# Notebook: nanobody variants against a Bacillota alkaline-shock protein

The target was an alkaline-shock protein from Bacillota, or possibly one domain of it. Every structure and every binding effect described here was computed; none was measured in the laboratory.

Target sequence: MKKLLGNNTKGVTAYGDNVLFSIIQLATLEISGVDSLVGKGVKMNIAAGIVNVSVTIKVRADVSCADVAFRVQNNIKRTLETTTDFKAGTIDVNILGVEFKEYKDINTL

The site centers on a target helix running from N18 to E30. Beside it lie the loop and strand residues I31 to L37, with T83, K101, I106 and L109 around the edges. It offers a greasy strip (V19, I23, L26, L29), polar spots (N18, S22, Q25) and charges of both signs (E30, D35, K101).

The binder was a nanobody, numbered sequentially along the chain shown rather than by an antibody scheme.

Starting nanobody: QVQLVESGGGLVQVGGSLRLSCVVSGSFSDIDVIGWYRQAPGKRREMVADILSEGFTRYAGSVKGRFTISRDNAKKTSYLQMNNVKPEDTGVYYCRLLSLKPYWGQGTQVTVSS

Backbone model:
């Protein structure tokens, strides 16, 4: 497990990269319109307490890809910054495909 | 194939305690997120708690301080300890596993009576 460093008011907090992965995974998959993580999935580049993120997703049919991507970006930023001492840098959302399965709406973010 | 089975639901008096269990069969990884959600009749399903990698947790404001989520990766199991329960805690409690996609259990009923 790789240890990653975050910043806070009194110094540096060490985080495992699995924790950041889990946060980004959660923040991505809970968005209505996201079917799954695919391809390269979640990728991160972290420097000086800033997390740059790339996620690759499949979306549900009948959604605006731009709308889904925007909501994913916002939720990753919010979740990362409220859960850890890290700041979000760039957040790229790559849409690789569309899934035509019907889903029940779930009360998530 | 991943399956989730919840257990431990039932009738509990206001102020009482109940412990829910969620057993995952199939693929289960340290980085997967386990969550508990609940749905009261006529309401949308809402997040109760999530437990992330390394034991990081997230709680709905309405349950913070009363409920505790935990996980035992060796047993592929998550627990939701419900303390000081209130009537508004009544509902069907669902376990959710996030890997590359979400998986849901069938739910277990919790009924809080006075």
């Amino acid at each position: 497990m790789k240890k990653l460093l975050g910043n806070n008011t009194k110094g540096v907090t060490a985080y495992g990269d699995n924790v950041l992965f889990s946060i980004i995974q959660l923040a991505t998959l809970e968005i209505s319109g996201v079917d799954s993580l695919v391809g390269k999935g979640v990728k991160m580049n972290i420097a000086a307490g800033i997390v740059n993120v790339s996620v690759t997703i499949k979306v549900r049919a009948d959604v605006s890809c731009a709308d889904v991507a925007f909501r994913v970006q916002n939720n990753i930023k919010r979740t990362l910054e409220t859960t850890t001492d890290f700041k979000a840098g760039t957040i790229d959302v790559n849409i690789l495909g569309v899934e035509f399965k019907e889903y029940k709406d779930i009360n998530t973010l | 194939q991943v399956q989730l089975v919840e257990s431990g639901g039932g009738l509990v008096q206001v102020g009482g305690s109940l412990r829910l269990s969620c057993v995952v069969s199939g693929s289960f990884s340290d980085i997967d997120v386990i969550g508990w959600y609940r749905q009261a009749p006529g309401k949308r399903r809402e997040m109760v708690a999530d437990i992330l990698s390394e034991g990081f947790t997230r709680y709905a404001g309405s349950v913070k301080g009363r409920f505790t989520i935990s996980r035992d990766n060796a047993k592929k199991t998550s627990y939701l300890q419900m303390n000081n329960v209130k009537p508004e805690d009544t509902g069907v409690y669902y376990c959710r596993l996030l890997s590359l996609k979400p998986y849901w259990g069938q739910g277990t009923q919790v009924t809080v009576s006075s």

In the starting model, CDR1 and CDR2 lay along the helix, while CDR3 reached from the helix to the strand at S36 and L37. Each variant below was built on the best design so far and compared with it.

## E54L + L100V

The first variant changed two loops. In CDR2, the binder's E54 rested against target M1 and V19. In CDR3, L100 paired backbone to backbone with target L37.

With E54L + L100V introduced, the predicted verdict for binding was impairment, and a large one. The starting design stayed the best so far. The model settled on no trustworthy placement, so the new contacts could not be read. Both swaps kept or added greasy character, and the contacts did not show which one did the harm.

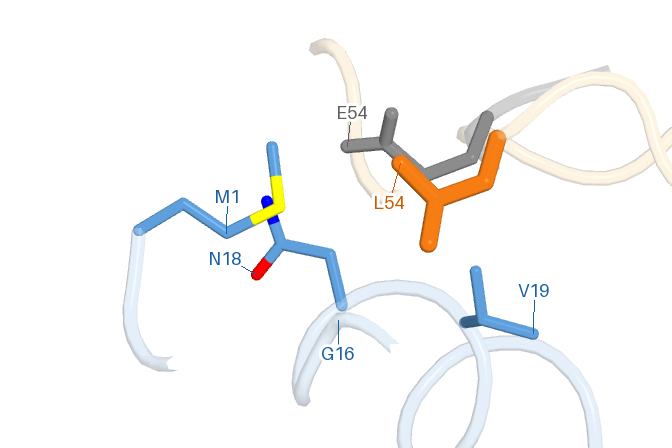
E54L laid onto the earlier design's pose, near target M1, G16, N18 and V19; the old side chain is gray, the new one orange and the target blue. Dashes in these pictures mark polar contacts in a single prediction; some don't hold up in repeat predictions, and the text doesn't count them.

## V33S + F56H + R96K + S99T

V33 in CDR1 sat against target S22 and L26, and F56 in CDR2 against V19 and T83. In CDR3, R96 only grazed L26, while the backbone of S99 hydrogen-bonded to Q25.

V33S + F56H + R96K + S99T was predicted to weaken binding to the target severely, and it was not carried forward. The binding mode was lost in the model. One plausible reason is that serine and histidine are more polar than the valine and phenylalanine they replaced on a largely greasy surface, though the four swaps cannot be separated.

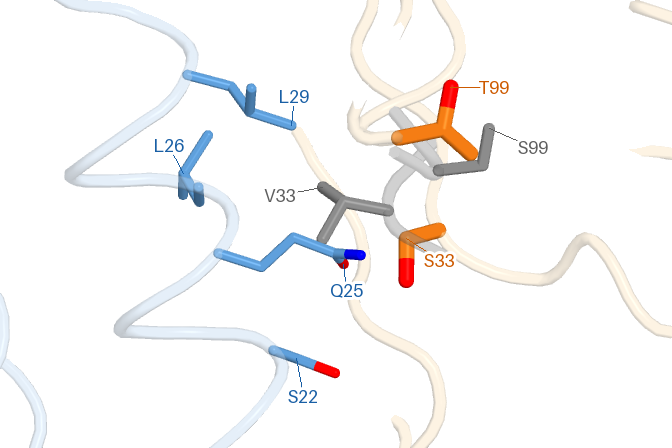
V33S and S99T laid onto the earlier design's pose, near target S22, Q25, L26 and L29.

## D50V + L52Q + E54S + R58A

This variant altered four CDR2 positions. L52 packed against target S22, I23 and L26, and R58 lay on L26 while forming a salt bridge with E30. E54 touched M1 and V19, and D50 had only marginal contact with L26.

The D50V + L52Q + E54S + R58A variant was predicted to lose a great deal of affinity, so the starting design remained the best so far. No reliable arrangement emerged. Alanine carries no charge to pair with target E30, which probably contributed, but four swaps at once leave the blame shared.

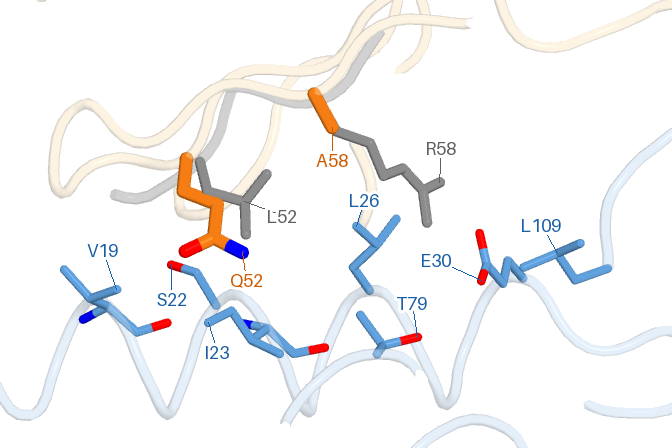
L52Q and R58A laid onto the earlier design's pose, near target V19, S22, I23, L26, E30, T79 and L109.

## I31L + S53G

I31 in CDR1 packed on target N18 and F21, and its backbone hydrogen-bonded to S22. S53 in CDR2 touched N18 and also used its backbone to bond with S22.

If I31L + S53G was introduced, the computed verdict was a large impairment, and the best design so far was unchanged. The model gave no dependable view of the new interface. Leucine is as greasy as isoleucine, so lost greasiness at 31 is an unlikely cause; glycine's extra backbone freedom at 53 is a possible one.

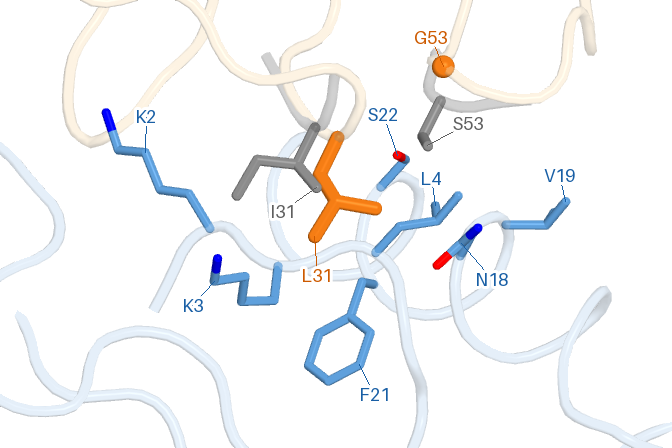
I31L and S53G, near target K2, K3, L4, N18, V19, F21 and S22.

## S99G + L100Y

Both swaps fell in CDR3, where the backbone of S99 bonded to target Q25 and that of L100 paired with L37.

S99G + L100Y was predicted to weaken binding to the target plainly, though not drastically, and was set aside. Both backbone links survived, and Y100 gained packing on target S36. Elsewhere, L52 lost its contact with L26, and F56 lost T83. Tyrosine's bulk may have shifted the binder enough to cost those CDR2 contacts.

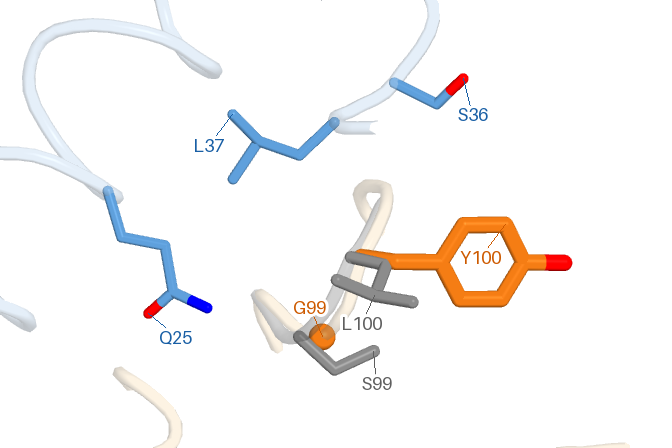
L100Y and S99G, near target Q25, S36 and L37.

## S53L + F56Q

In CDR2, S53 touched target N18 and bonded to S22 through its backbone, while F56 packed on V19 and T83.

The S53L + F56Q variant was predicted to lose affinity heavily, and the starting design was kept. Its placement on the target could not be trusted. Glutamine is polar where phenylalanine had met greasy V19, a likely handicap, but the larger side chain at 53 could have mattered equally.

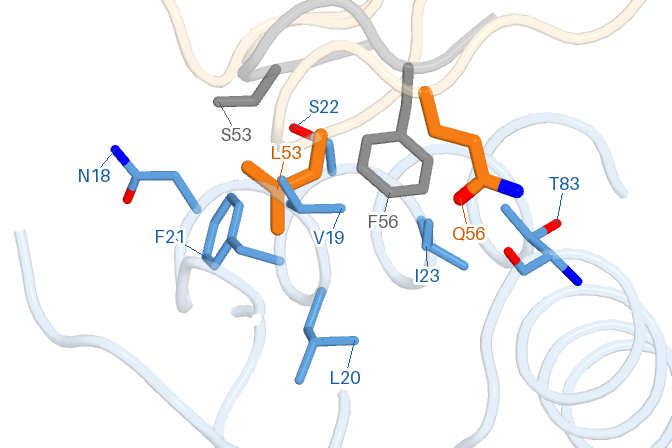
S53L and F56Q laid onto the earlier design's pose, near target N18, V19, L20, F21, S22, I23 and T83.

## I31L + S53G + R58L

This variant repeated an earlier pair and added R58L. I31 and S53 lay near target N18 and S22, with I31 also on F21; R58 packed on L26 and bridged to E30.

With I31L + S53G + R58L in place, the expected verdict was again a large impairment, with nothing carried forward. The interface remained unresolved. The added leucine did not rescue the pair, and it gave up the positive charge facing target E30, which probably did not help.

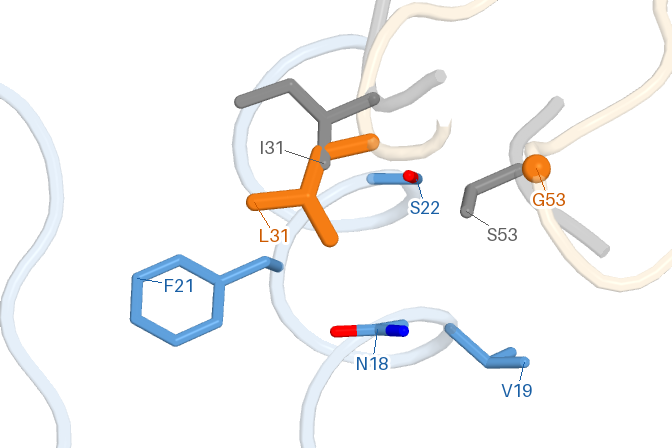
I31L and S53G, near target N18, V19, F21 and S22.

## L52G + S53T + S99T

L52 covered target S22, I23 and L26. Its neighbor S53 touched N18 and backbone-bonded to S22, and S99 made its backbone bond to Q25.

L52G + S53T + S99T was modelled as weakening binding to the target severely, so the starting design stayed on top. No convincing pose was found. Glycine has no side chain with which to cover I23 and L26, a likely loss, although the two threonines were never tested apart from it.

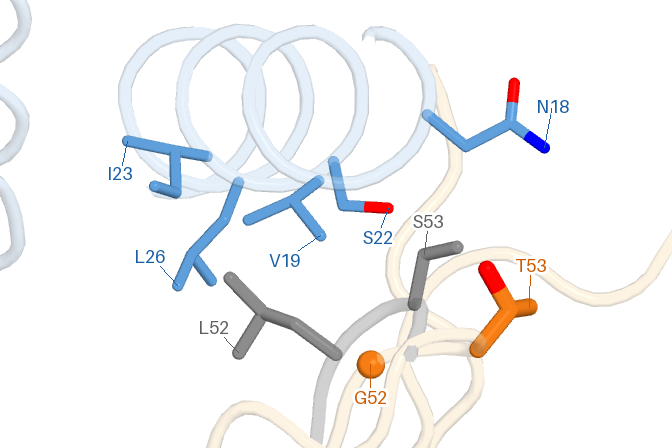
S53T and L52G laid onto the earlier design's pose, near target N18, V19, S22, I23 and L26.

## D30S + P102R

D30 in CDR1 had no steady contact with the target. P102 in CDR3 only brushed target D35.

The D30S + P102R variant was predicted to gain affinity, a plain improvement, and became the best design so far. The R102 side chain now hydrogen-bonded to the backbone of target L29 and V34. S30 still had no steady contact. V33 lost S22, and the framework residue W104 lost I106. Arginine can form side-chain hydrogen bonds that proline cannot, which probably outweighed those losses.

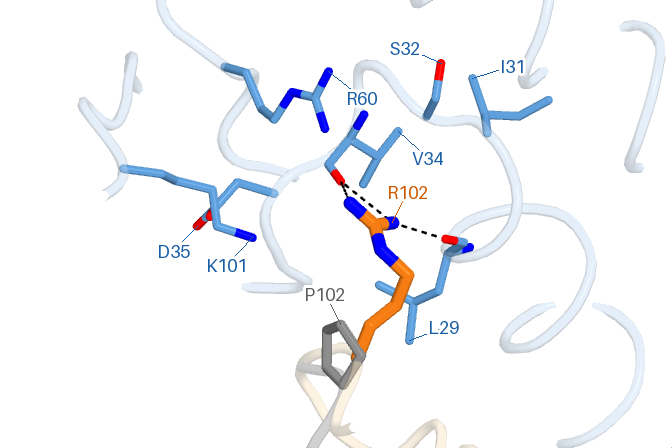
P102R, near target L29, I31, S32, V34, D35, R60 and K101.

## L52F + S53L + R102K

L52 packed on target S22, I23 and L26; S53 touched N18 and backbone-bonded to S22. The newly acquired R102 bonded to the backbone of L29 and V34.

If L52F + S53L + R102K was introduced, the predicted verdict was a large impairment, and the best design so far stood. F52 kept all three of its predecessor's contacts. L53 packed on M1 and N18 but lost the backbone bond to S22, E54 regained M1, and K102 reached only L29. Lysine has fewer hydrogen-bonding groups than arginine, a possible part of the loss, though the contacts do not account for its size.

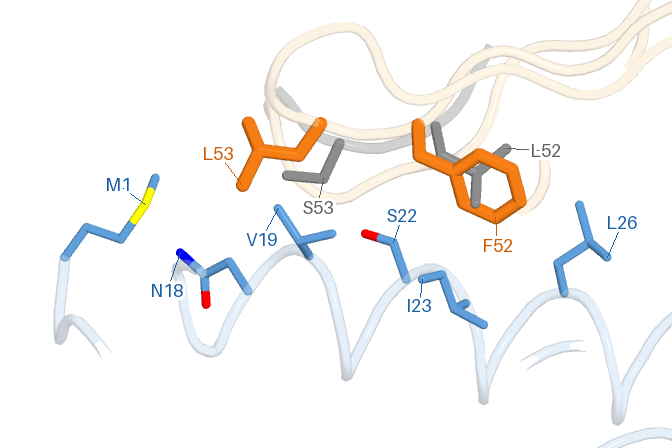
L52F and S53L, near target M1, N18, V19, S22, I23 and L26.

## I31T + L100V + K101R

I31 packed on target N18 and F21, with its backbone bonded to S22. L100 paired with L37 through the backbone, and the binder's K101 rested on target S36.

I31T + L100V + K101R was predicted to strengthen binding to the target plainly, and it became the best design so far. T31 and V100 kept the contacts of the residues they replaced. R101 stayed on S36 and added a salt bridge with target D35, despite sitting near the like-charged target K101. That new charge pairing is the clearest candidate for the gain, but no variant isolated it.

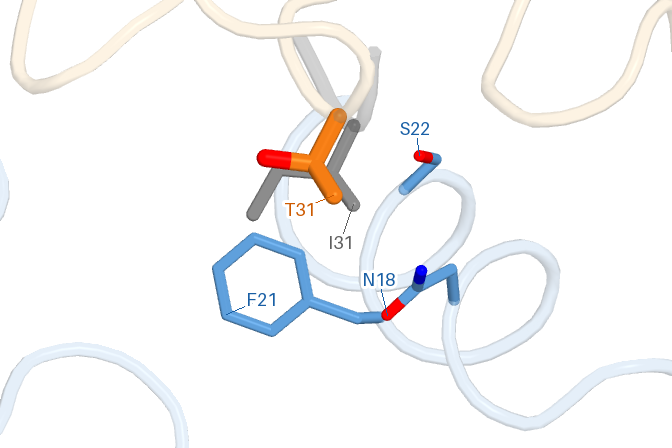
I31T, near target N18, F21 and S22.

## F28L + L52I + F56L + V100G

F28 in CDR1 had no steady target contact. L52 packed on S22, I23 and L26, F56 on V19 and T83, and V100 paired with L37 through its backbone.

The F28L + L52I + F56L + V100G variant was predicted to gain affinity plainly, and all four swaps were carried forward. I52 kept the old contacts, while L56 moved to I23. G100 kept L37 and added a backbone bond to Q25, as did T31. In exchange, S53 lost its bond to S22, E54 lost V19, and S99 lost its bond to Q25. The contacts were traded rather than simply added, so they do not clearly explain the gain.

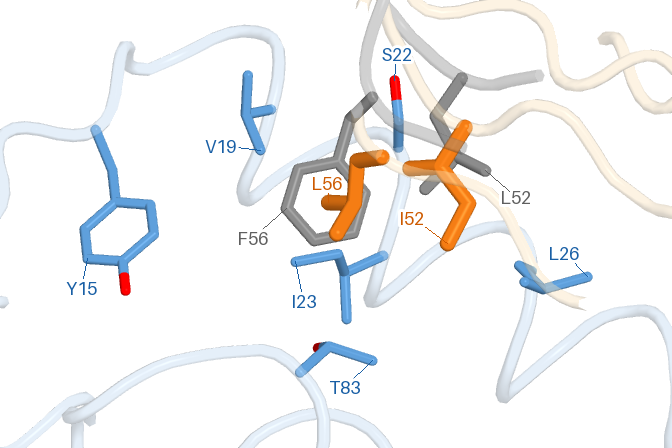
L52I and F56L, near target Y15, V19, S22, I23, L26 and T83.

## R58M + L98S + S99Y + R101D

R58 packed on target L26 and bridged to E30. L98 packed on L26 and L29, and S99 now only skimmed Q25. R101 still lay on S36 near target K101, its bridge to D35 no longer present.

With R58M + L98S + S99Y + R101D introduced, the computed verdict was a large impairment, leaving the best design so far in place. The model could not fix a binding mode. Methionine cannot pair with the charge of target E30, one likely cost among four possible ones.

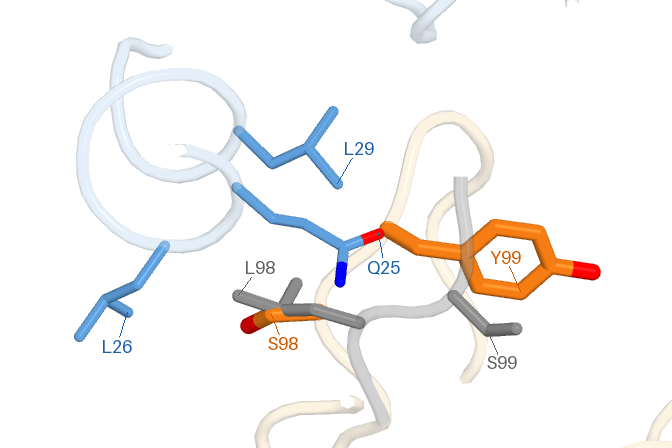
S99Y and L98S laid onto the earlier design's pose, near target Q25, L26 and L29.

## V33P + L56I + S99T + G100E

V33 packed on target S22 and L26, L56 on I23, and S99 made slight contact with Q25. The backbone of G100 bonded to both Q25 and L37.

V33P + L56I + S99T + G100E was predicted to weaken binding to the target severely, and it was dropped. No pose could be relied on. Proline stiffens a backbone, and glutamate is larger than glycine and charged; either could have disturbed its loop, but the variant does not say which.

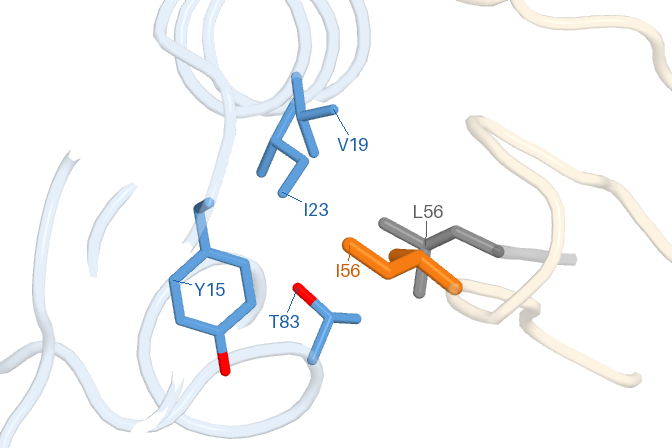
L56I, near target Y15, V19, I23 and T83.

## I52Y + L98N + G100V

I52 covered target S22, I23 and L26, and L98 covered L26 and L29. G100 held Q25 and L37 through its backbone.

The I52Y + L98N + G100V variant was predicted to lose affinity on a large scale, so nothing changed in the best design so far. Y52 kept all three contacts. N98 kept L26 and gained a backbone bond to Q25 but lost L29, while V100 kept only L37. T31 lost its bond to S22 and R58 its packing on L26, although D50 gained L26 and S53 regained N18 and S22. Polar asparagine is a poorer partner for greasy L29, which may explain part of the drop.

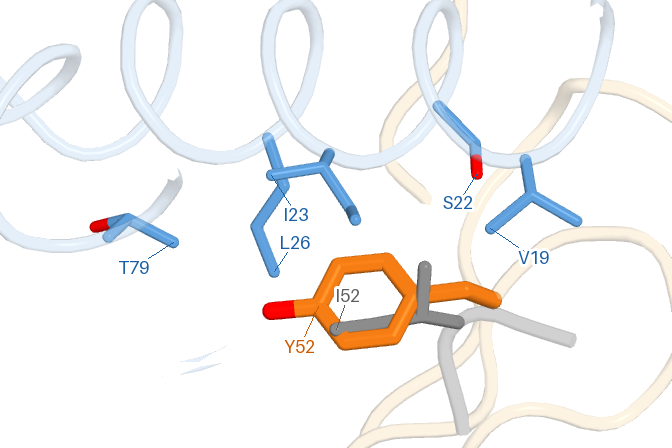
I52Y, near target V19, S22, I23, L26 and T79.

## T31I + G100N + R101S

T31 packed on target N18 and F21 and made backbone bonds to S22 and Q25. G100 bonded to Q25 and L37 through its backbone, and R101 lay on S36. T31I restored the starting residue.

If T31I + G100N + R101S was introduced, the expected verdict was a large impairment, and the variant was not kept. The resulting interface could not be resolved. Isoleucine had served at 31 in earlier designs, so suspicion falls at least as much on the CDR3 swaps, without proof.

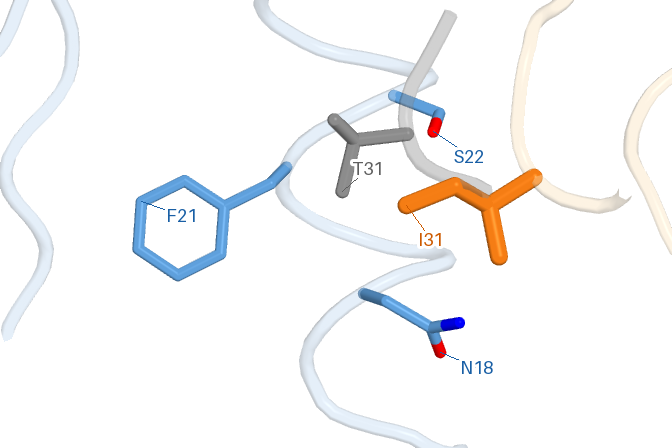
T31I, near target N18, F21 and S22.

## V33K + I52F + R58N

V33 packed on target S22 and L26, I52 on S22, I23 and L26, and R58 on L26 with its salt bridge to E30.

V33K + I52F + R58N was predicted to weaken binding to the target severely, so the best design so far held. Again, the model offered no firm placement. Lysine brings a charge to a spot beside greasy L26, while asparagine removes the one facing E30; both probably hurt.

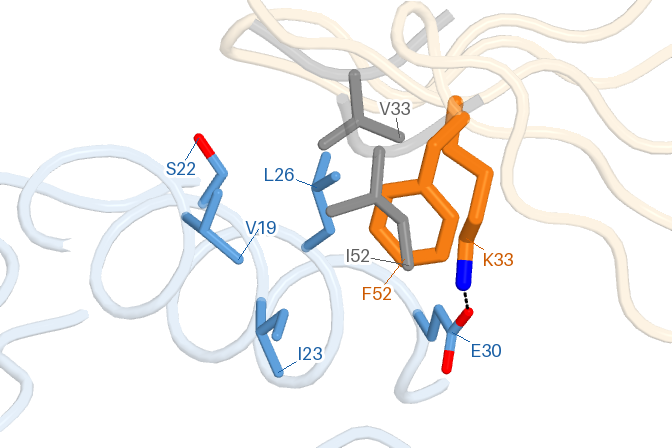
I52F and V33K, near target V19, S22, I23, L26 and E30.

## D32L + L56W + L98H

D32 in CDR1 had faint contact with target S22 and Q25. L56 packed on I23, and L98 on L26 and L29.

The D32L + L56W + L98H variant was predicted to lose affinity, plainly rather than drastically, and was not carried forward. W56 reached I23, L26 and T83, with a hydrogen bond to T83. H98 touched Q25, L26, L29 and E30 and added a backbone bond to Q25. Yet T31 lost F21 and its backbone bonds to S22 and Q25. The larger side chains may have gained surface at CDR1's expense.

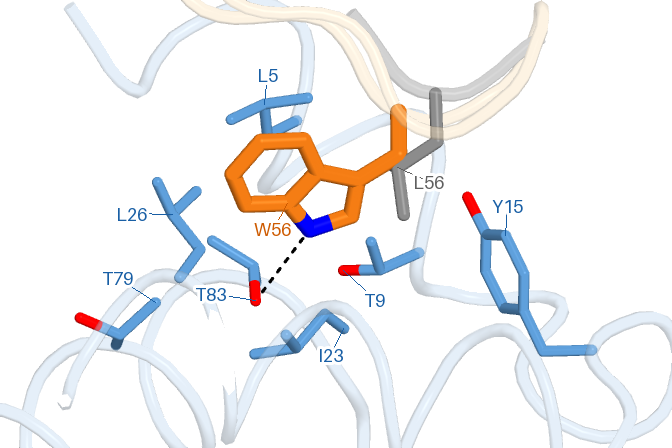
L56W, near target L5, T9, Y15, I23, L26, T79 and T83.

## V33L + L98S

V33 packed on target S22 and L26, and L98 on L26 and L29.

With V33L + L98S introduced, the predicted verdict was a large impairment, and the best design so far was retained. No credible pose came out. Serine is small and polar where leucine had met two greasy residues, a likely weakness, though the longer side chain at 33 may also have interfered.

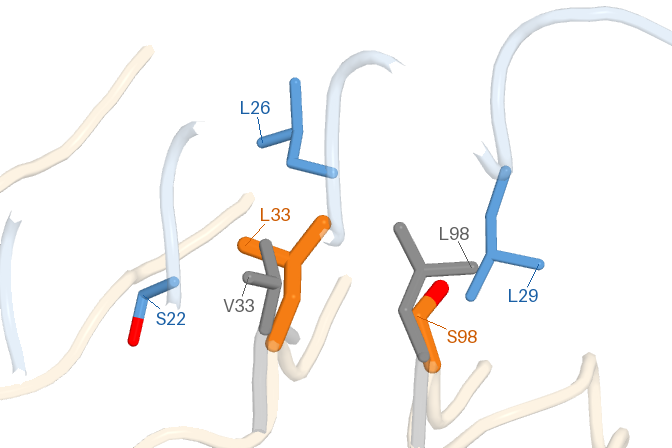
L98S and V33L, near target S22, L26 and L29.

## The overall best design

The best design overall carried F28L, D30S, I31T, L52I, F56L, L100G, K101R and P102R. It was predicted to bind far better than the start, with a confidently modelled interface.

Final nanobody: QVQLVESGGGLVQVGGSLRLSCVVSGSLSSTDVIGWYRQAPGKRREMVADIISEGLTRYAGSVKGRFTISRDNAKKTSYLQMNNVKPEDTGVYYCRLLSGRRYWGQGTQVTVSS

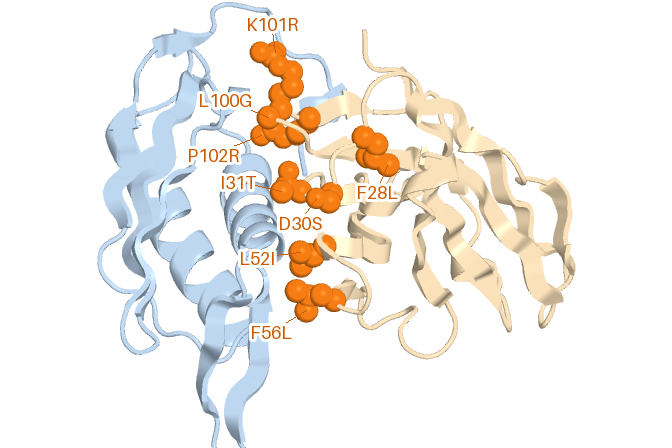
The whole final complex, with the target pale blue, the binder pale orange and the side chains that differ from the start as orange spheres.

## What this target wants from a binder

The predictions favor compact, greasy side chains over the middle of the target helix: valine at 33, isoleucine or leucine at 52, and leucine at 98. Polar replacements at these positions appeared only in losing variants. So did phenylalanine and tyrosine at 52, even where the modelled contacts survived. At 56, phenylalanine served early and leucine later, while histidine, glutamine, isoleucine and tryptophan all came with losses.

Arginine is favored at 58, facing target E30; every uncharged substitute there accompanied a large predicted loss. Arginine at 102 is favored for its side-chain bonds to the target's backbone, and arginine at 101 for its place beside S36 and near D35.

Threonine at 31 and glycine at 100 suit the final design, where their backbones hold S22, Q25 and L37. Serine at 53 and 99 and glutamate at 54 are best left alone, since no substitute there appeared in a winning variant.

What to avoid, then, is polarity over the greasy strip, loss of charge opposite E30, and bulk added for its own sake: extra contacts did not guarantee a better prediction. Because every variant combined swaps, these remain leanings, not verdicts on single residues.